Researcher: What is the target?

Modeller: It is a histidine kinase domain-containing protein from Nitrosopumilales, possibly just one domain of it. The site combines helices and loops, with hydrophobic side chains beside exposed backbone. All structures and binding effects here are computed, not measured.

Researcher: The target sequence is: MPTADVKISCDPIRMTLVFTNLLTNAIDAINGSGAISVKVKQTKNKIIIDFENSGPTIPQDIMEKIFDPLFTTKSNGTGLGLPTCKKIVRQHNGDISVKNNPTTFTIELPQ

The starting binder, a nanobody, is: DVQLQASGGGSVQAGGSLRLSCVASQNNPRFSFMGWYRQVPGSQRERVALIYQGNINYAGSVEGRFTISRDNAKNSIYLQMNNLKPEDSAVYYCRAHDGGEYWGQGTQVTVSS

Predicted starting complex, target first:
Amino acid sequence: MPTADVKISCDPIRMTLVFTNLLTNAIDAINGSGAISVKVKQTKNKIIIDFENSGPTIPQDIMEKIFDPLFTTKSNGTGLGLPTCKKIVRQHNGDISVKNNPTTFTIELPQ
Amino acid sequence: DVQLQASGGGSVQAGGSLRLSCVASQNNPRFSFMGWYRQVPGSQRERVALIYQGNINYAGSVEGRFTISRDNAKNSIYLQMNNLKPEDSAVYYCRAHDGGEYWGQGTQVTVSS
């Protein structure tokens, strides 16, 4: 955890929905067995939040498509879909990305 | 080695319905991704519907008509296809991923005028 208060200029309700969605996705990915880690890092110009999980990797050919706004609907729960999460993050001049090994969703927000 | 068995294809008139099933040979709750693809001869396989961590995506050409679902207890995914059109005719393949790639052998869907 950062040693100082981290302040983000954002709509806290919408950003909380993003964080909740990513956490819910991580919980689903480990399917009752595994580890989840949320890490916050602050640089000069950015706040970086990593949502890591020990679940299975994401197929390489769909890595960029999971944020694609085509016809995506959240089918099983109360949270947002990943495309909506990207939209909200982009509206806050940030970026969301994903990588494997371990599976990690990263939000970057300007400070 | 995981094998996916797709079934449920057949011939139907336009406007009809079919339900495809895909059963995995092993109970593997670690499939992070499962989905349906289709292929017309001479073309590449195209995405029809997929499930990733509770997020569902459909190709635009099938949204509103097709429904993908997953039953982890039966190691199965399904594709309910309603209001079928001749352009839906193809071989349908299921796909699963747990770090490795697994493809079913396909099931033919033929929709006549």

Numbering runs sequentially along each chain, without an antibody scheme. Every change is to the binder's running best, initially this sequence. Is serine in place of Arg95 predicted to let it engage the target more strongly?

Modeller: No, less strongly, so the start remains the running best. Arg95, in CDR3, forms a salt bridge with target Asp61. Serine is short and uncharged, and the candidate has no reliable pose, which suggests the charge pair helps anchor the binder.

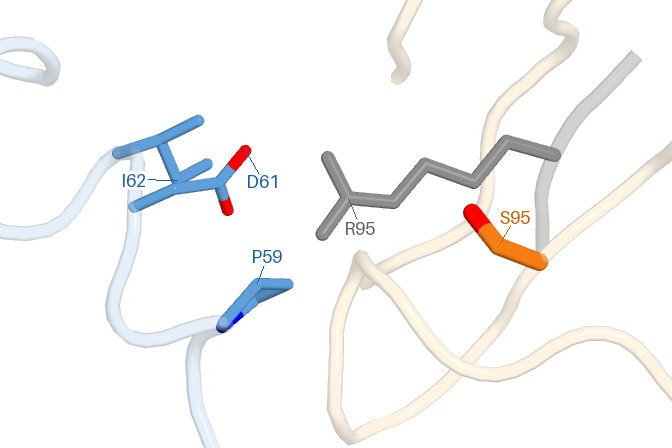
Serine in place of Arg95 near target Pro59, Asp61 and Ile62, with the old side chain gray, the new one orange and target residues blue. Dashes in these pictures mark polar contacts in a single prediction; the discussion ignores those that don't recur across predictions.

Researcher: I need a binder at least as good as the running best. Does leucine in place of Tyr52, glutamine in place of Ile56 and methionine in place of Asp98 clear that bar?

Modeller: Yes, it is predicted to match it, though the changes are not kept. In CDR2, Leu52 retains target Ile58 and Ile66 but loses Leu82, while Gln56 adds packing and a backbone hydrogen bond with target Lys74. Position 98 only grazes the target either way. Gains and losses may cancel.

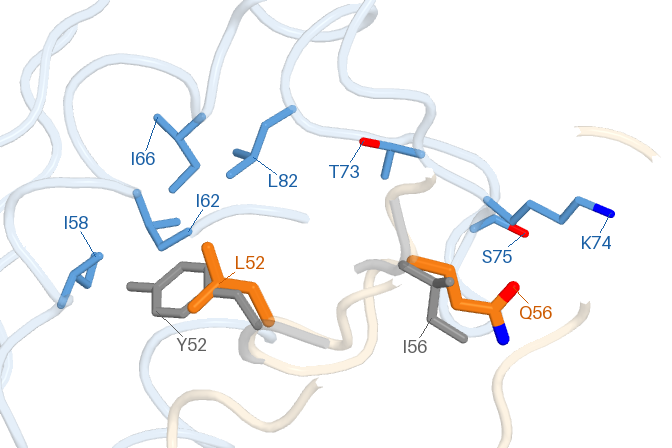
Leucine in place of Tyr52 and glutamine in place of Ile56, with target Ile58, Ile66, Lys74 and Leu82.

Researcher: Determine whether predicted binding rises with methionine in place of Gln53.

Modeller: Yes, it rises, and this becomes the running best. Gln53, in CDR2, lies against target Asn25 and Ala29; methionine keeps only Asn25. Binder Tyr52 meanwhile trades target Leu82 for Ile62. These contacts do not clearly explain the gain, though a nonpolar side chain may be easier to bury here.

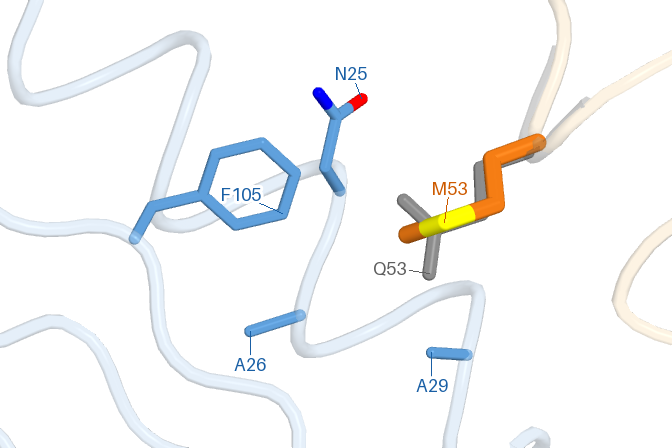
Methionine in place of Gln53, with target Asn25, Ala29 and Phe105.

Researcher: What are leucine in place of Phe33, glutamine in place of Gly54 and asparagine in place of Gly99 likely to do to binding?

Modeller: Likely enhance it, and all three are carried forward. Leu33, in CDR1, covers target Pro59 and Ile62 as phenylalanine does. The glycines hardly reach the target, whereas Gln54 hydrogen-bonds to target Asp28 and Asn99 to the backbone of target Thr57. Those bonds may help, but no change can be credited alone.

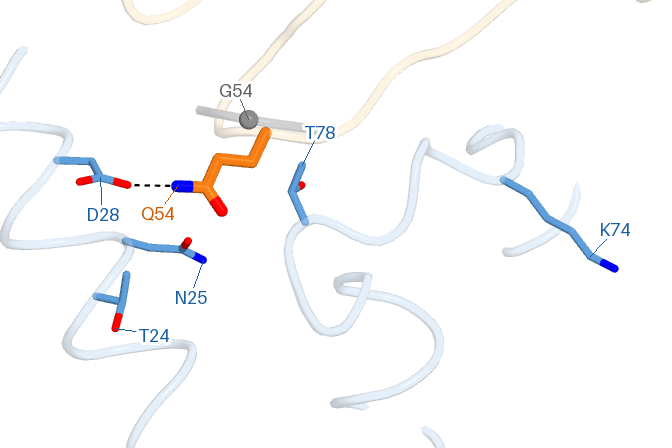
Glutamine in place of Gly54, with target Asn25, Asp28 and Lys74.

Researcher: Will phenylalanine in place of Tyr52 let the binder engage more strongly?

Modeller: Yes, more strongly in the model, making it the running best. The ring stays against target Ile62, Ile66 and Phe71, and its hydrogen bond to target Thr72 becomes packing. Binder Gln54 gains a backbone bond with target Ser75, and binder Asn55 engages target Leu82. Removing the hydroxyl perhaps lets CDR2 settle better on this hydrophobic patch.

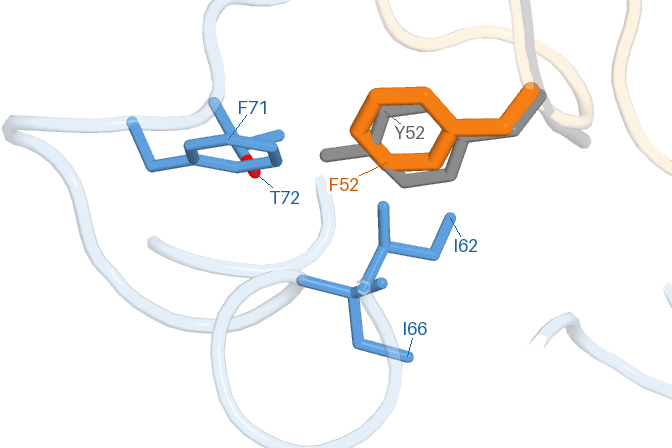
Phenylalanine in place of Tyr52, with target Ile62, Ile66, Phe71 and Thr72.

Researcher: Does a candidate with tyrosine in place of Arg30, arginine in place of Tyr58 and asparagine in place of Asp98 at least equal the running best?

Modeller: Yes, it is predicted to surpass it, and takes over. Arg30, in CDR1, touches target Ile30 and Asn31; tyrosine's broad ring spreads across target Asp28, Ala29, Asn31 and Pro56. Asn98 trades a backbone bond with target Thr57 for packing on Pro56, and position 58 has no lasting contact either way. Binder Gln54 loses its bond to target Asp28. The wider packing may contribute, but the changes are not separated.

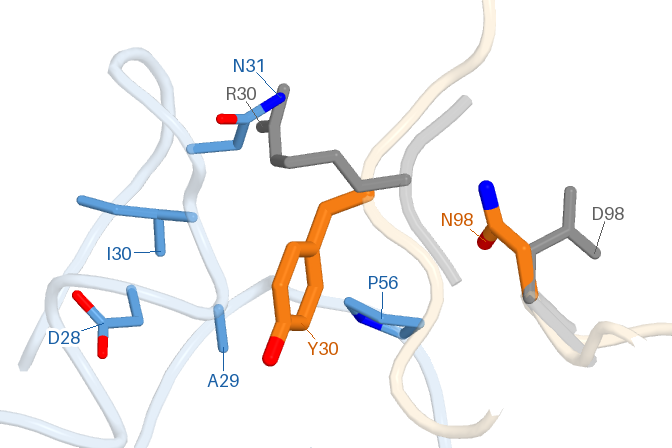
Tyrosine in place of Arg30 and asparagine in place of Asp98, with target Asp28, Ala29, Asn31 and Pro56.

Researcher: Determine whether binding rises with glutamate in place of Ser32, tryptophan in place of Phe52 and tyrosine in place of Ile56.

Modeller: No, predicted binding falls sharply, so they are dropped. Ser32 bonds to the backbone of target Thr57, Phe52 occupies the hydrophobic patch, and Ile56 pairs backbones with target Thr73. All three replacements are bulkier, so crowding is plausible, but there is no dependable pose to examine.

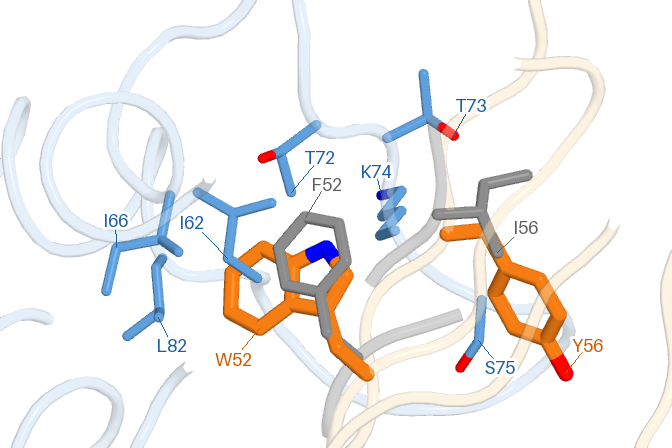
Tryptophan in place of Phe52 and tyrosine in place of Ile56, with target Ile62, Ile66, Thr73 and Ser75.

Researcher: What is proline in place of Asn99 likely to do to binding?

Modeller: Likely nothing, and asparagine stays. In CDR3, Asn99 touches target Pro56 and hydrogen-bonds to Thr57, while proline simply rests against Thr57. Those bonds appear dispensable, or proline's rigidity compensates.

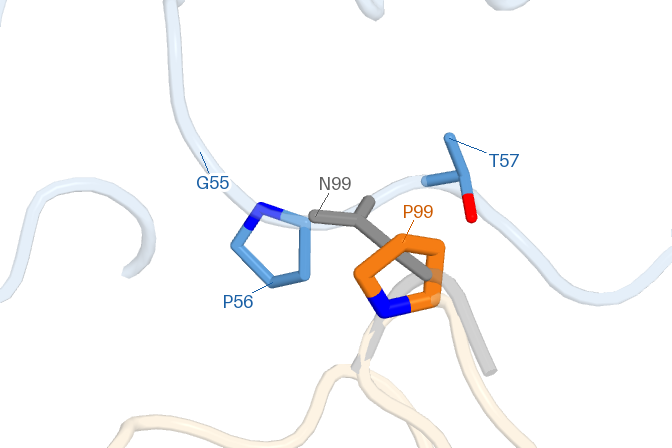
Proline in place of Asn99, with target Gly55, Pro56 and Thr57.

Researcher: Will tyrosine in place of Phe52 make the present binder engage more strongly?

Modeller: No, much less strongly by prediction, so phenylalanine stays. Tyrosine keeps target Ile62 and reaches Ile58, but leaves Ile66, Phe71 and Thr72. Binder Gln54 regains target Asp28 but loses its backbone pairing with Ser75. The hydroxyl seems to displace the ring and its loop.

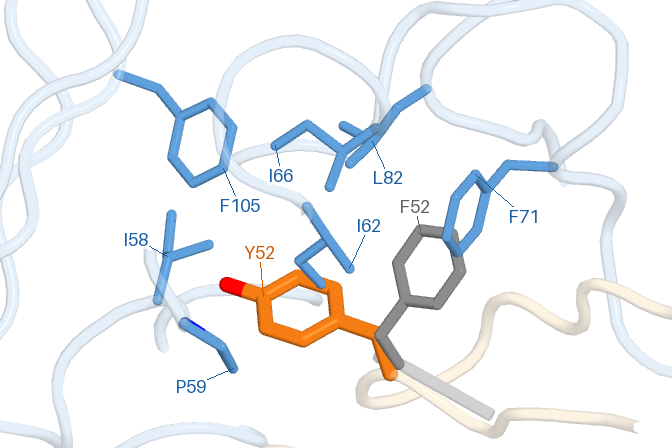
Tyrosine in place of Phe52, with target Ile58, Ile62, Ile66 and Phe71.

Researcher: Does aspartate in place of Asn55, with leucine in place of Arg95 and asparagine in place of His97, clear the bar of the running best?

Modeller: No, it is predicted to fall far short and is set aside. Asp55 preserves asparagine's contacts with target Thr72 and Leu82. Leu95 loses the salt bridge to target Asp61, and Asn97 loses histidine's bond to target Thr57 and packing on Pro59. The pose moves, with binder Arg47 taking up Asp61. The CDR3 losses are the likelier cause.

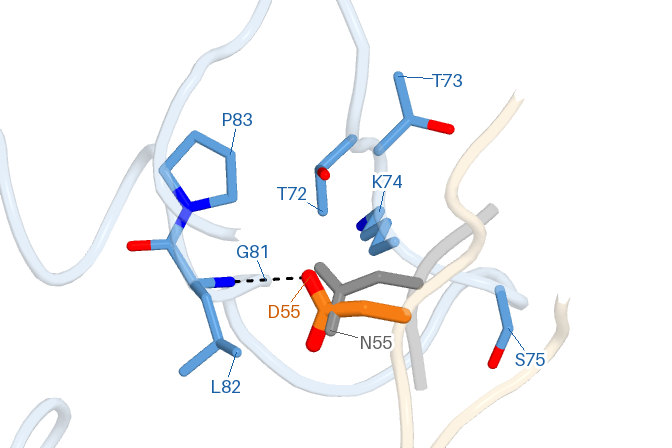
Aspartate in place of Asn55, with target Thr72, Gly81 and Leu82.

Researcher: Determine whether binding rises with phenylalanine in place of Tyr30, histidine in place of Asn57 and proline in place of Glu101.

Modeller: No, it falls steeply in the prediction, and none is kept. Tyr30 covers the surface around target Ala29, Asn57 bonds to the backbone of target Phe71, and Glu101 sits near target Asp61. Histidine might spoil that bond or proline distort CDR3, but without a credible pose the cause is unresolved.

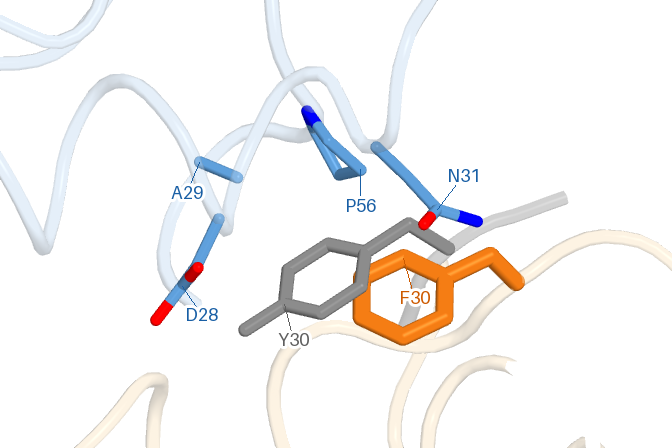
Phenylalanine in place of Tyr30, with target Asp28, Ala29, Asn31 and Pro56.

Researcher: What are asparagine in place of Ser32, isoleucine in place of Leu33 and isoleucine in place of Asn55 likely to do?

Modeller: Likely diminish binding greatly, so the running best stands. Positions 32 and 33 keep their contacts. Ile55 touches target Phe71 and Leu82, but its nonpolar side chain cannot make asparagine's bond to the Leu82 backbone. Binder Gln54 also loses its bonds to target Ser75. That points tentatively to position 55.

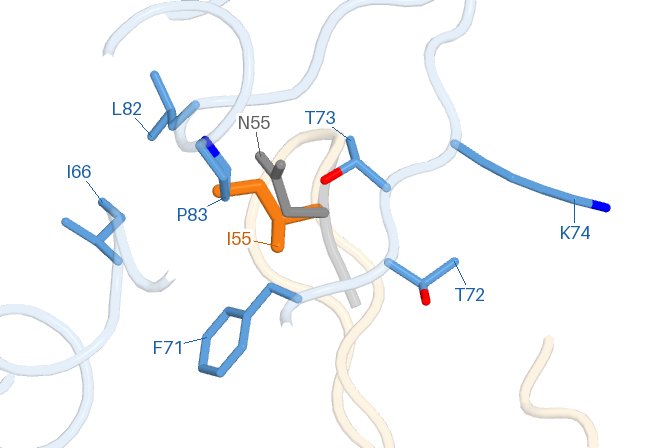
Isoleucine in place of Asn55, with target Phe71, Thr72 and Leu82.

Researcher: Will serine in place of Glu101 let the binder engage more strongly?

Modeller: No, about as strongly in the model, and glutamate stays. Serine removes a negative charge near target Asp61 and makes no persistent contact, while binder Asn98 gains backbone bonds with target Thr57. The apparent repulsion seems to cost little.

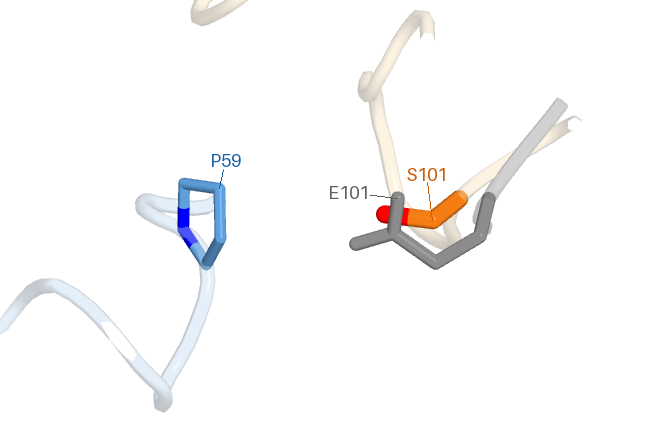
Serine in place of Glu101, with target Pro59.

Researcher: Is a candidate with leucine in place of His97 at least as good as the running best?

Modeller: No, its predicted binding falls well short, so histidine stays. His97 both hydrogen-bonds to target Thr57 and lies against Pro59. Leucine cannot form that bond and ends up on target Phe71 as the binder moves, pulling binder Tyr30 and Ser32 off target Pro56. Histidine probably helps fix the orientation.

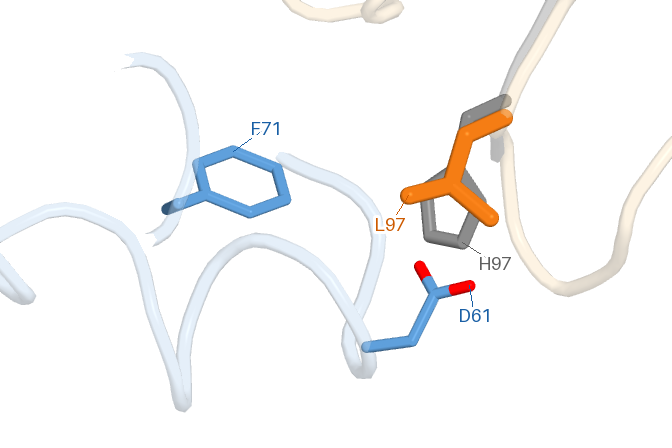
Leucine in place of His97, with target Asp61 and Phe71 and the old binder laid onto the new pose.

Researcher: Determine whether binding rises with leucine in place of Phe52.

Modeller: No, computed binding drops sharply, and the change is discarded. Leucine holds target Ile62 and Ile66 but misses Phe71 and Thr72, so hydrophobicity alone seems insufficient. Leucine's earlier tie is against tyrosine, itself the weaker ring here, and involves other changes.

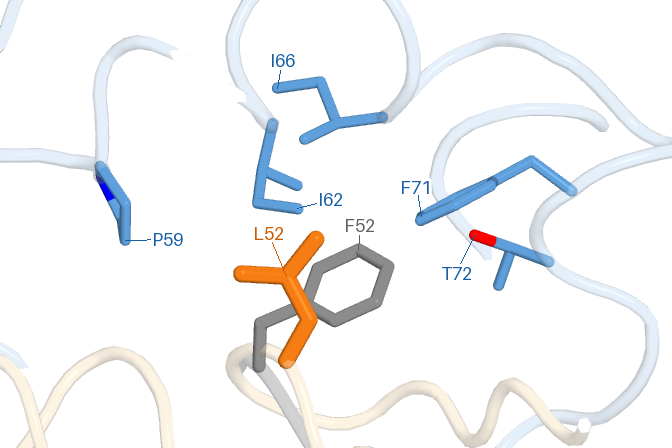
Leucine in place of Phe52, with target Ile62, Ile66, Phe71 and Thr72.

Researcher: What is the likely effect of methionine in place of Phe52, methionine in place of Asn55 and aspartate in place of Ile56?

Modeller: Likely much weaker binding, so they are not adopted. The binder repositions, and Met52 retains only target Ile62. Met55 reaches target Asn21, Leu22, Asn25 and Cys85 but loses the bond to the Leu82 backbone, while Asp56 bonds to target Ser75 instead of Thr73. The new contacts apparently cannot replace the old ones.

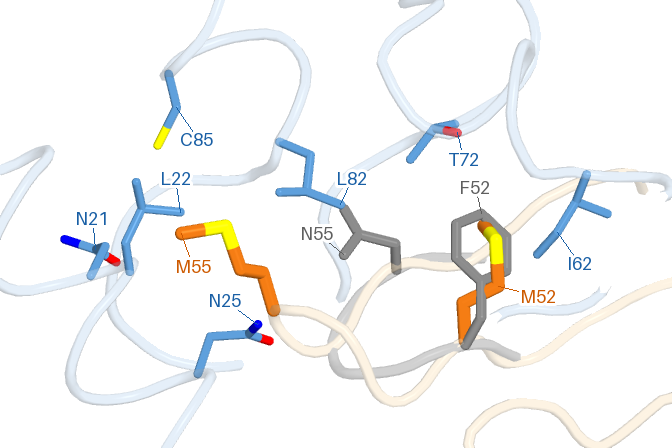
Methionines in place of Phe52 and Asn55, with target Asn21, Asn25, Ile62 and Leu82 and the old binder laid onto the new pose.

Researcher: Will phenylalanine in place of Leu33, leucine in place of Phe52 and glycine in place of Gln54 strengthen engagement?

Modeller: No, the binder is expected to engage far less strongly, and the running best holds. Phe33 keeps leucine's contacts, Leu52 touches only target Ile58 and Ile66, and Gly54 loses the bonds to target Ser75. Leu52 is costly by itself, so the others' share is unclear.

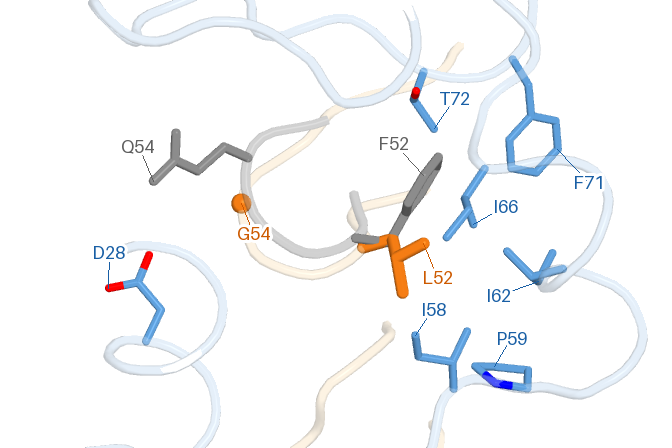
Leucine in place of Phe52 and glycine in place of Gln54, with target Asp28, Ile58, Ile66 and Phe71.

Researcher: Does aspartate in place of Tyr30, with threonine in place of Leu50 and isoleucine in place of Glu101, match or beat the running best?

Modeller: No, it falls far short in the prediction and is dropped. Aspartate removes a broad ring and could repel target Asp28. Leu50 only brushes target Ile62 and Phe71, and Glu101 tolerates serine. Position 30 is therefore a suspect, but no trustworthy pose emerges to confirm it.

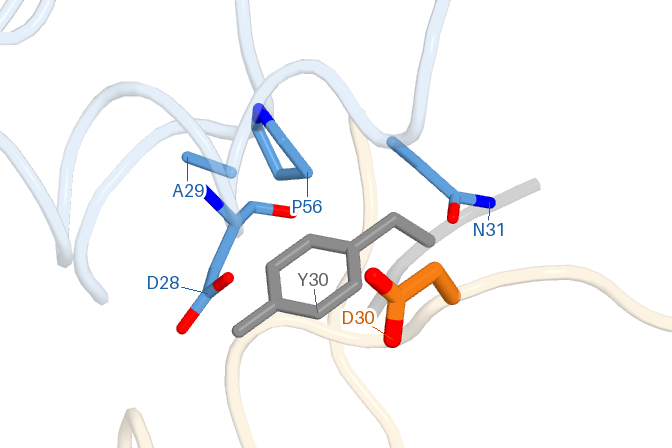
Aspartate in place of Tyr30, with target Asp28, Ala29, Asn31 and Pro56.

Researcher: Which design is best overall?

Modeller: The one with Tyr30, Leu33, Phe52, Met53, Gln54, Arg58, Asn98 and Asn99. It is predicted to bind far better than the start, with a confidently modelled interface.

Its sequence is: DVQLQASGGGSVQAGGSLRLSCVASQNNPYFSLMGWYRQVPGSQRERVALIFMQNINRAGSVEGRFTISRDNAKNSIYLQMNNLKPEDSAVYYCRAHNNGEYWGQGTQVTVSS

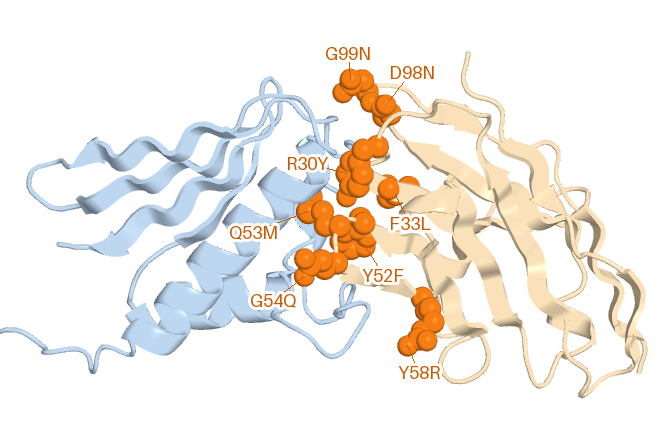
The final complex, target pale blue and binder pale orange, with side chains that differ from the start as orange spheres.

Researcher: What does this target want from a binder?

Modeller: The predictions favor phenylalanine at binder position 52, spanning target Ile62, Ile66, Phe71 and Thr72, with methionine at 53 against target Asn25 and Phe105. In CDR3 they favor Arg95 pairing with target Asp61, and His97 joining target Thr57 and Pro59.

With less certainty, since the changes come in groups, they favor tyrosine at binder position 30, a small polar residue at 32, a hydrophobic one at 33, and CDR2 hydrogen bonds to the target backbone, including those of Asn55 and Asn57. Binder positions 99 and 101 allow some variation. The predictions argue against a hydroxyl or a smaller aliphatic side chain at 52, losing the positive charge at 95, and giving up the polar ring at 97 for leucine.